The target was bacterial 2-C-methyl-D-erythritol 2,4-cyclodiphosphate synthase, an enzyme of the non-mevalonate route to isoprenoids, and the binder was a 118-residue nanobody.

Target sequence: MGNSTRIGQGIDVHPLVEGRPLIVGGVGIPYDRGLEGDTDGDVLTHALMDAILGALALGDLGTYFKSDDPRVQGASSLTLLQQVVVMMKHHGYQLVSADMTIVAQKPKMAPYILAMRENLSRVCECDLDRMSVKATTTDHLGALGREEGIMALCVVLLGI

Starting nanobody: QVKLEESGGGLVQAGGSLRLSCAASGRTSSIYYTGWFRQTPGKERELVAAIIFINGDTHYADSVKGRFTISRDNAKSTVYLQMNSLKPEDTAVYYCAAVKDGDPYYYWGPGTQVTVSS

The two are predicted to dock like this:
Amino acid sequence: MGNSTRIGQGIDVHPLVEGRPLIVGGVGIPYDRGLEGDTDGDVLTHALMDAILGALALGDLGTYFKSDDPRVQGASSLTLLQQVVVMMKHHGYQLVSADMTIVAQKPKMAPYILAMRENLSRVCECDLDRMSVKATTTDHLGALGREEGIMALCVVLLGI
Amino acid sequence: QVKLEESGGGLVQAGGSLRLSCAASGRTSSIYYTGWFRQTPGKERELVAAIIFINGDTHYADSVKGRFTISRDNAKSTVYLQMNSLKPEDTAVYYCAAVKDGDPYYYWGPGTQVTVSS
């Protein structure tokens, strides 16, 4: 019983581009750029999905959600997360805790963090206080500091 | 589907005012926020103002703060941009854009020209 827990991590990075809405954690954030991707580009939700898959030793998003699949193109990342949650439950696990970090120079994420946690905890079927989201910059260093993209990191603990 | 239509553009003298309207039709209940963008020839499109539907929070570009006000008619699916103290630099095509929950694309209106003469 005490050895039934699993840890997983996910890291995802997407470029910032013109002409797309910025979606992070299922939240639309007013900004003049958004994240590129085959889906809605939701880097935070993708990192969570990869963390869950990693905890189950099931590989990564690319194994299950191919970029050339019409069902993936333009899809909401929260809908894909729901599918990963079904996989997790099929393996007998539930999400115990997630700790996530958004790395972005701009825009400021703080006003949107509660809504991100609400979206992700609802889809993962866990209490809000089990879904932690934080944000930081790179203090203008590197590609993220030059606002070329946004990165997200996630660590999860799964249990039975 | 969401369809957007702008109105209220035109020619105005510097220092004047215009009010733009963005009327939404179709399946508007899933709209997350509506924003106004502007574009001048040869330049990138700029987000000017946005209003988040769930809580009414607003966002403005620094270049328009204190002069432009975005608002929403709760009874109608219409978003307004009140533009005061207009400057020649505000001359652009103005587009309204909506984001629906979970959709990776903007729904754009066709745009309306605003021209501010000096």

The site lay in loops of the target: E18 to P21 with nearby I23, the stretch from G28 to R33, T39 and D40, and G74 and S76. Residues are numbered sequentially along each chain, without an antibody numbering scheme. All structures and binding changes here were computational predictions, and none was measured.

At the start, the nanobody's CDR1 met the target around G28, its CDR2 gathered around target P30, and its CDR3 reached target P21, D40 and G74. Framework residues E44 and L47 also touched the site. Each variant was built on the reference, meaning the best design up to that point, and compared with it. All replacements were in the nanobody.

## Variant 1: Y33N

Y33N, in CDR1, was predicted to weaken binding. The tyrosine had rested against target G28, I29 and P30, a surface of exposed backbone and nonpolar side chains that suits a flat aromatic ring. Asparagine is shorter and more polar, and probably could not cover it. The model found no reliable placement for this variant, so its new contacts were unknown.

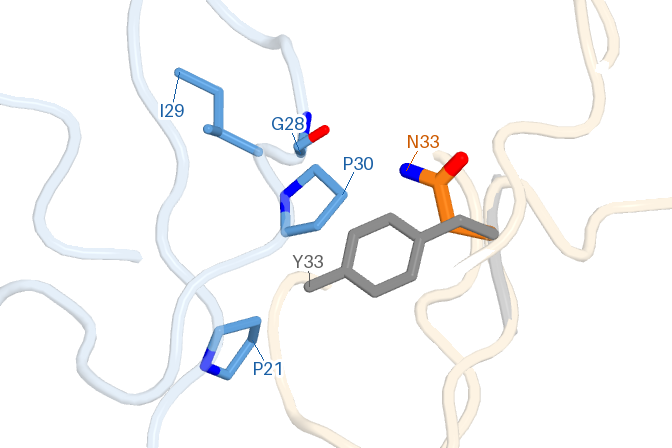
Y33N laid onto the earlier design's pose near target P21, G28, I29 and P30, with the old side chain in gray, the new one in orange and target residues in blue. In every panel, a dashed line is a polar contact in that particular model; a bond that most other predictions lack is treated as absent in the text.

## Variant 2: Y33R+Y106T

Y33R+Y106T was inferior by the score. It removed the CDR1 ring lying on target G28 to P30 and the CDR3 ring lying on target G19, R20 and P21. Arginine brought a flexible, charged side chain to an uncharged patch, while threonine offered much less reach than tyrosine. Either could have hurt, and the resulting complex was too uncertain to tell them apart.

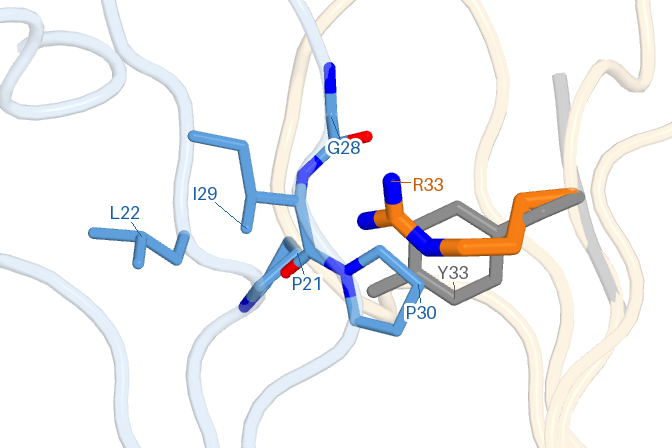
Y33R laid onto the earlier design's pose, with target P21, L22, G28, I29 and P30.

## Variant 3: Y33L

With Y33L, predicted binding was weaker. Leucine kept a hydrophobic side chain at the CDR1 position facing target G28, I29 and P30, yet no dependable binding geometry emerged. Since both asparagine and leucine had lost ground as single replacements, this patch appeared to need something more specific than hydrophobicity, perhaps the length and flat shape of tyrosine.

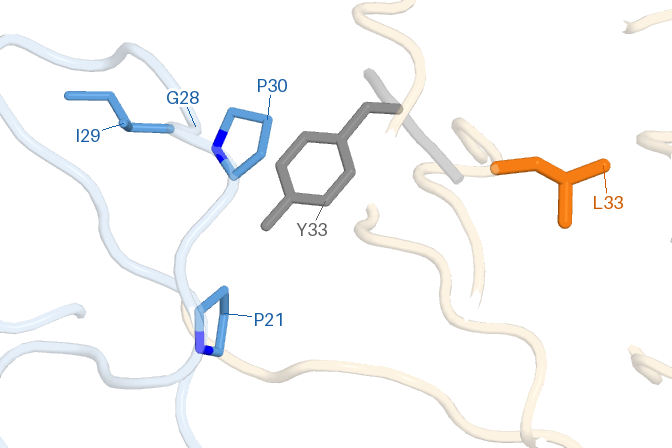
Y33L laid onto the earlier design's pose, beside target P21, G28, I29 and P30.

## Variant 4: D101Y+Y106H

D101Y+Y106H, both in CDR3, was less likely to bind, by the model. Nanobody D101 had only grazed target G26, whereas Y106 had lain along target G19 to P21. Histidine offered a smaller, more polar ring for that surface, and the new tyrosine added bulk at the edge of the interface. The variant could not be positioned with confidence, and neither change could be singled out. The starting design remained the reference.

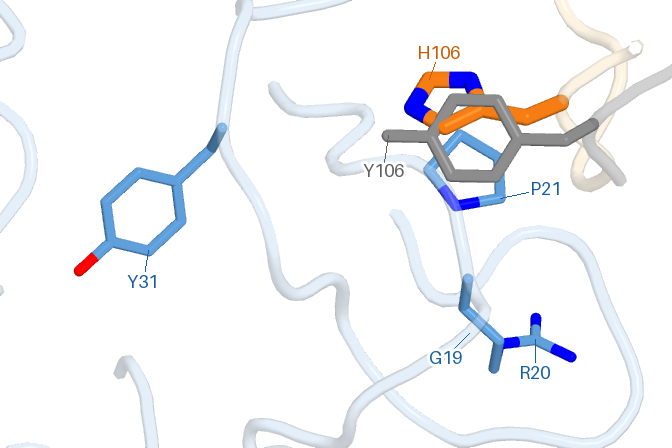
Y106H with target G19, R20, P21 and Y31.

## Variant 5: Y32H

Y32H, in CDR1, was predicted to strengthen binding by a large margin. The tyrosine had hydrogen-bonded to the backbone of target G26 and G28 and leaned on V27 and G28. Histidine kept the backbone hydrogen bond and the packing at G28, but gave up G26 and V27.

Glycine leaves its backbone accessible, and a compact ring that can hydrogen-bond is a reasonable partner for it. Histidine may have fitted there more comfortably, although the contacts alone did not account for so large a gain. Y32H was carried forward in the new reference.

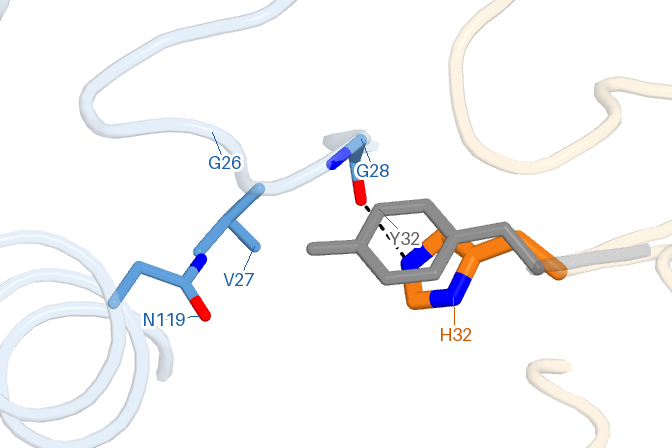
Y32H with target G26, V27, G28 and N119.

## Variant 6: Y33F+D103E

Predicted binding was much weaker for Y33F+D103E. Phenylalanine preserved the CDR1 ring facing target G28 to P30 and removed only its hydroxyl. In CDR3, D103 had been in marginal contact with target P21 and I23, and glutamate lengthened an acidic side chain near those nonpolar residues. Both changes were chemically modest, but the model no longer settled on a trustworthy complex. The earlier contacts offered no clear explanation.

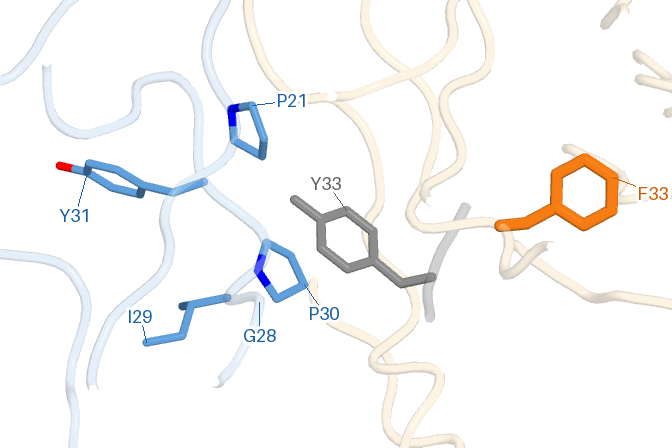
Y33F laid onto the earlier design's pose, with target P21 and G28 to Y31.

## Variant 7: Y33F+K100L

Y33F+K100L was far inferior by the score, and its placement was again uncertain. Nanobody K100, in CDR3, had made no consistent contact with the target, while Y33 lay directly on target G28, I29 and P30. A second loss involving phenylalanine hinted that the tyrosine hydroxyl mattered. However, no hydrogen bond from that hydroxyl to the target had been seen, and Y33F was not tested alone.

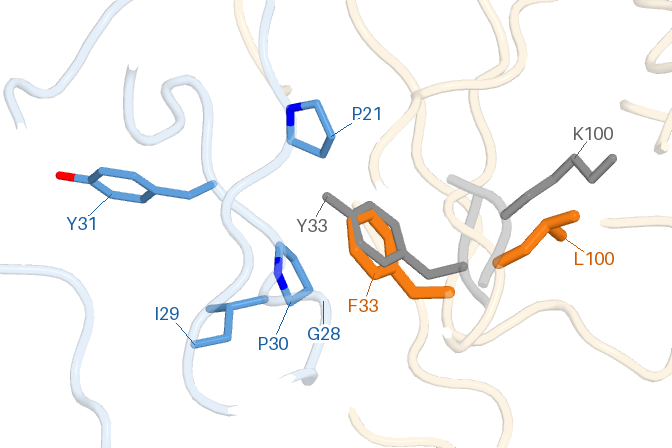
Y33F+K100L, with target P21 and G28 to Y31 drawn.

## Variant 8: Y33V+Y105M

By the model, Y33V+Y105M was much less likely to bind. Valine is short and branches close to the backbone, so it probably could not span target G28 to P30 as the ring had. In this reference, CDR3 residue Y105 only brushed target P21, and methionine exchanged its rigid ring for a flexible chain. No credible pose was obtained, leaving each replacement's share unresolved.

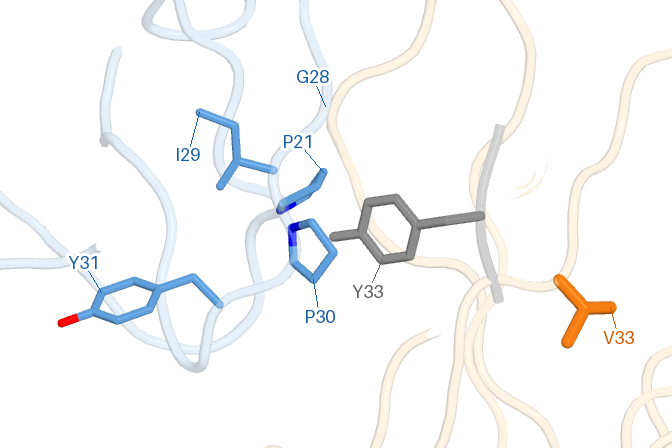
Y33V laid onto the earlier design's pose, near target P21 and G28 to Y31.

## Variant 9: Y33T+H59L

Y33T+H59L was predicted to weaken binding greatly. Nanobody Y33 in CDR1 and H59 in CDR2 had both pressed against target P30, so this pair removed two rings from around the same proline. Aromatic faces often pack well against proline, and neither threonine nor leucine supplies one. That was a plausible cause, though the variant's own interface could not be modelled reliably.

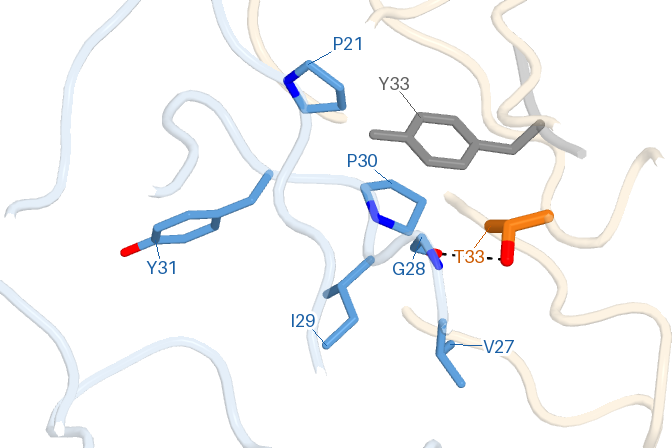
Y33T with target P21, V27, G28, I29, P30 and Y31.

## Variant 10: G102S+P104H

G102S+P104H, in CDR3, scored as far inferior to the reference. Serine skimmed target S76 just as glycine had, and histidine sat against target D40 and G74 just as proline had, so the contacts did not explain the loss. Glycine permits unusual backbone angles and proline restricts them, and replacing both may have made the loop's binding shape less favorable. The design carrying only Y32H stayed as the reference.

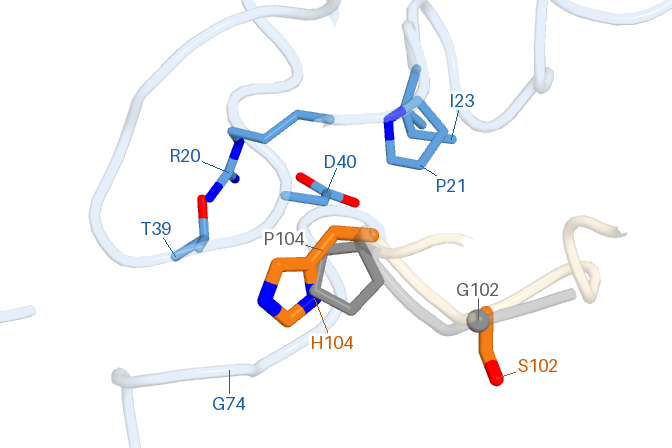
P104H and G102S with target R20, P21, I23, T39, D40 and G74.

## Variant 11: Y33I+V99W

For Y33I+V99W, predicted binding was much weaker. Isoleucine took the aromatic face away from target G28 to P30, while tryptophan put a very large ring system in CDR3 where valine had touched target P21. Crowding was possible, but there was no reliable complex in which to check it. Every variant lacking Y33 had lost ground, so this one said little about tryptophan itself.

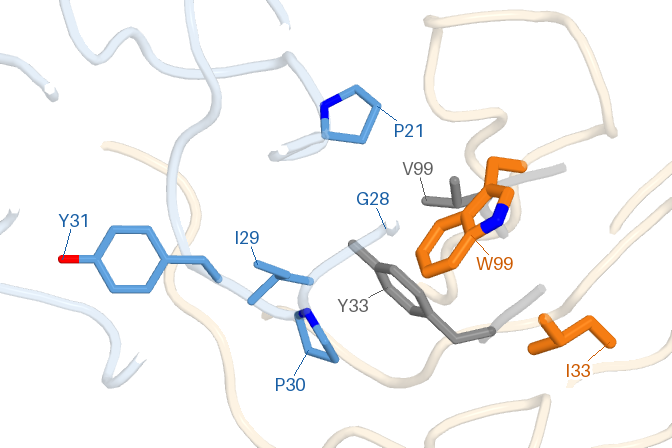
V99W and Y33I laid onto the earlier design's pose, with target P21 and G28 to Y31.

## Variant 12: G56D+V99L

G56D+V99L was superior by the score. Position 56, in CDR2, had no lasting target contact as either glycine or aspartate. In CDR3, leucine packed against target P21 as valine had, and its extra reach may have given a closer nonpolar fit. Elsewhere, nanobody Y106 lost its contact with target G19. An indirect effect of the aspartate could not be excluded, so the gain belonged to the pair. Both replacements joined Y32H in the reference.

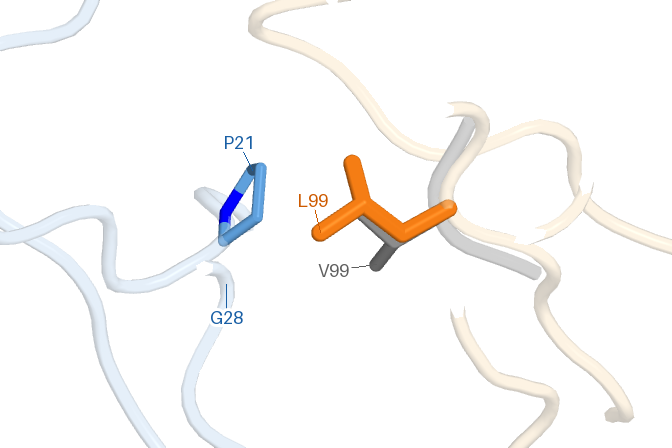
V99L with target P21 and G28.

## Variant 13: L99Q+Y106R

L99Q+Y106R made binding much less likely, by the model. Both CDR3 residues had rested on target P21, and Y106 also lay against target R20. Glutamine put a polar amide by the proline, and arginine brought positive charge near the target's own arginine. Poorer packing and charge repulsion were both reasonable explanations, but the pose was too doubtful to confirm either.

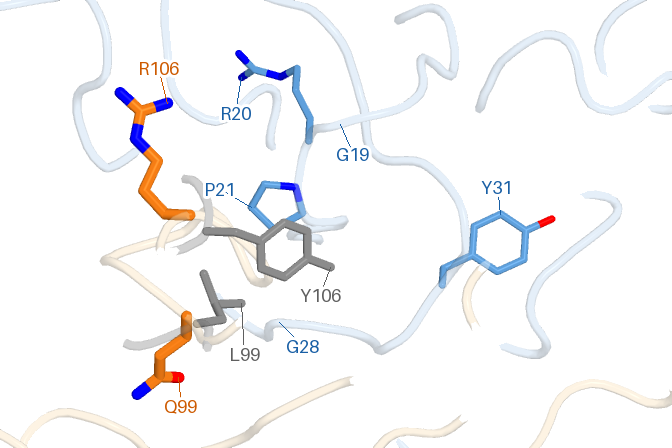
L99Q and Y106R laid onto the earlier design's pose, with target G19, R20, P21, G28 and Y31.

## Variant 14: I52V+H59W

The CDR2 pair I52V+H59W was predicted to weaken binding sharply. Both original residues had touched target P30, and in this reference H59 also hydrogen-bonded to target Y112. Valine shortened one side of the contact with the proline, while tryptophan enlarged the other and moved its hydrogen-bonding group. The model could not place the variant securely. The result suggested that size and fit mattered around P30, since keeping a ring at position 59 was not enough in this pair.

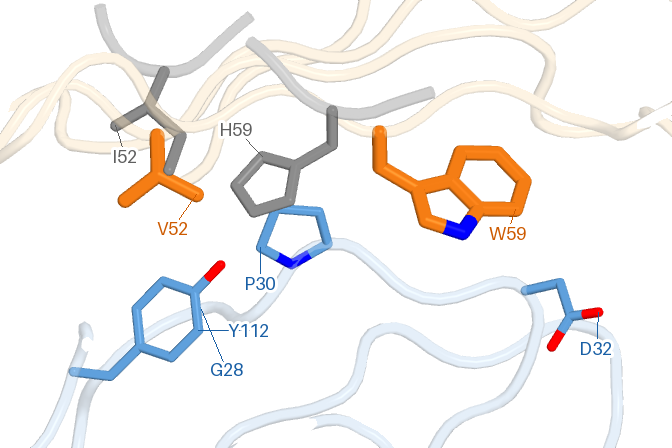
I52V and H59W with target G28, P30, D32 and Y112.

## Variant 15: K100L+D101N

Predicted binding was stronger with K100L+D101N. Neither CDR3 position touched the target consistently, before or after. New contacts appeared elsewhere: nanobody Y105 settled against target G74, and framework W108 against target G19. Removing the neighboring positive and negative charges may have let the loop sit differently, though neither replacement was isolated.

K100L had also been part of variant 7, so its presence in a gain here cast further suspicion on Y33F there. Both replacements were kept in the new reference.

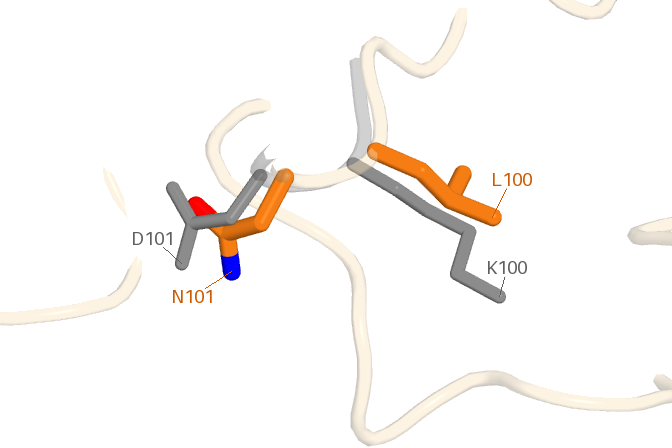
K100L and D101N, with no target residue close enough to be drawn.

## Variant 16: P104L+Y105Q

P104L+Y105Q, in CDR3, was inferior by the score. Leucine retained the proline's contacts with target D40 and G74 and extended to A75 and S76. Glutamine, however, lost the tyrosine's packing on target G74 and only grazed P21, and nanobody W108 came away from target G19. The wider reach at position 104 may not have made up for those losses, or the loop may have depended on proline's rigidity. The reference was unchanged.

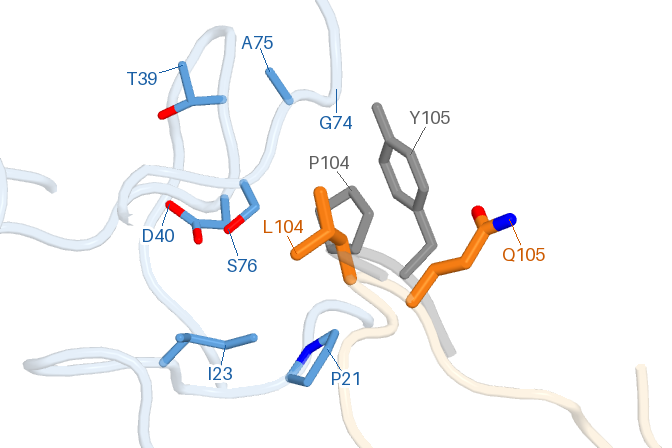
P104L and Y105Q with target P21, I23, T39, D40, G74, A75 and S76.

## The final design and what the predictions favored

The best design was variant 15, carrying Y32H+G56D+V99L+K100L+D101N. Its predicted binding was much stronger than that of the starting nanobody, and its interface was modelled with confidence.

Final sequence: QVKLEESGGGLVQAGGSLRLSCAASGRTSSIHYTGWFRQTPGKERELVAAIIFINDDTHYADSVKGRFTISRDNAKSTVYLQMNSLKPEDTAVYYCAALLNGDPYYYWGPGTQVTVSS

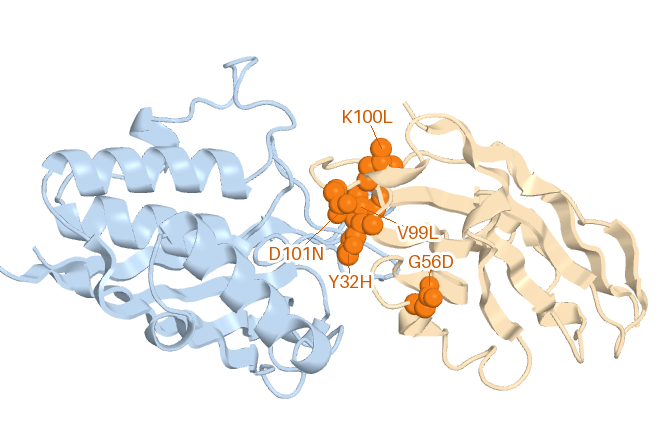
The whole final complex, with the target in pale blue, the nanobody in pale orange and the side chains that differ from the start as orange spheres.

The predictions favored a binder that covered the target's two prolines and hydrogen-bonded to exposed loop backbone. Around target G28 to P30, that meant histidine at nanobody position 32 for the G28 backbone and tyrosine at 33, with L47, A50, I52 and H59 completing the packing on P30. At target P21, they favored a medium-sized aliphatic residue such as L99 together with the ring of Y106. Nanobody P104 and Y105 covered the area around target D40 and G74, and uncharged residues at 100 and 101 were favored as a pair.

The framework contributed too, through backbone hydrogen bonds from R45 to target E18 and from L47 to target D32, and through W108 on target G19. Nanobody E44 remained close to the like-charged target E18, but no variant tested whether that carried a cost.

The clearest thing to avoid was replacing Y33. With evidence only from paired changes, the predictions also disfavored polar or charged replacements facing target P21, resizing the CDR2 residues around target P30, and giving up the proline at nanobody position 104.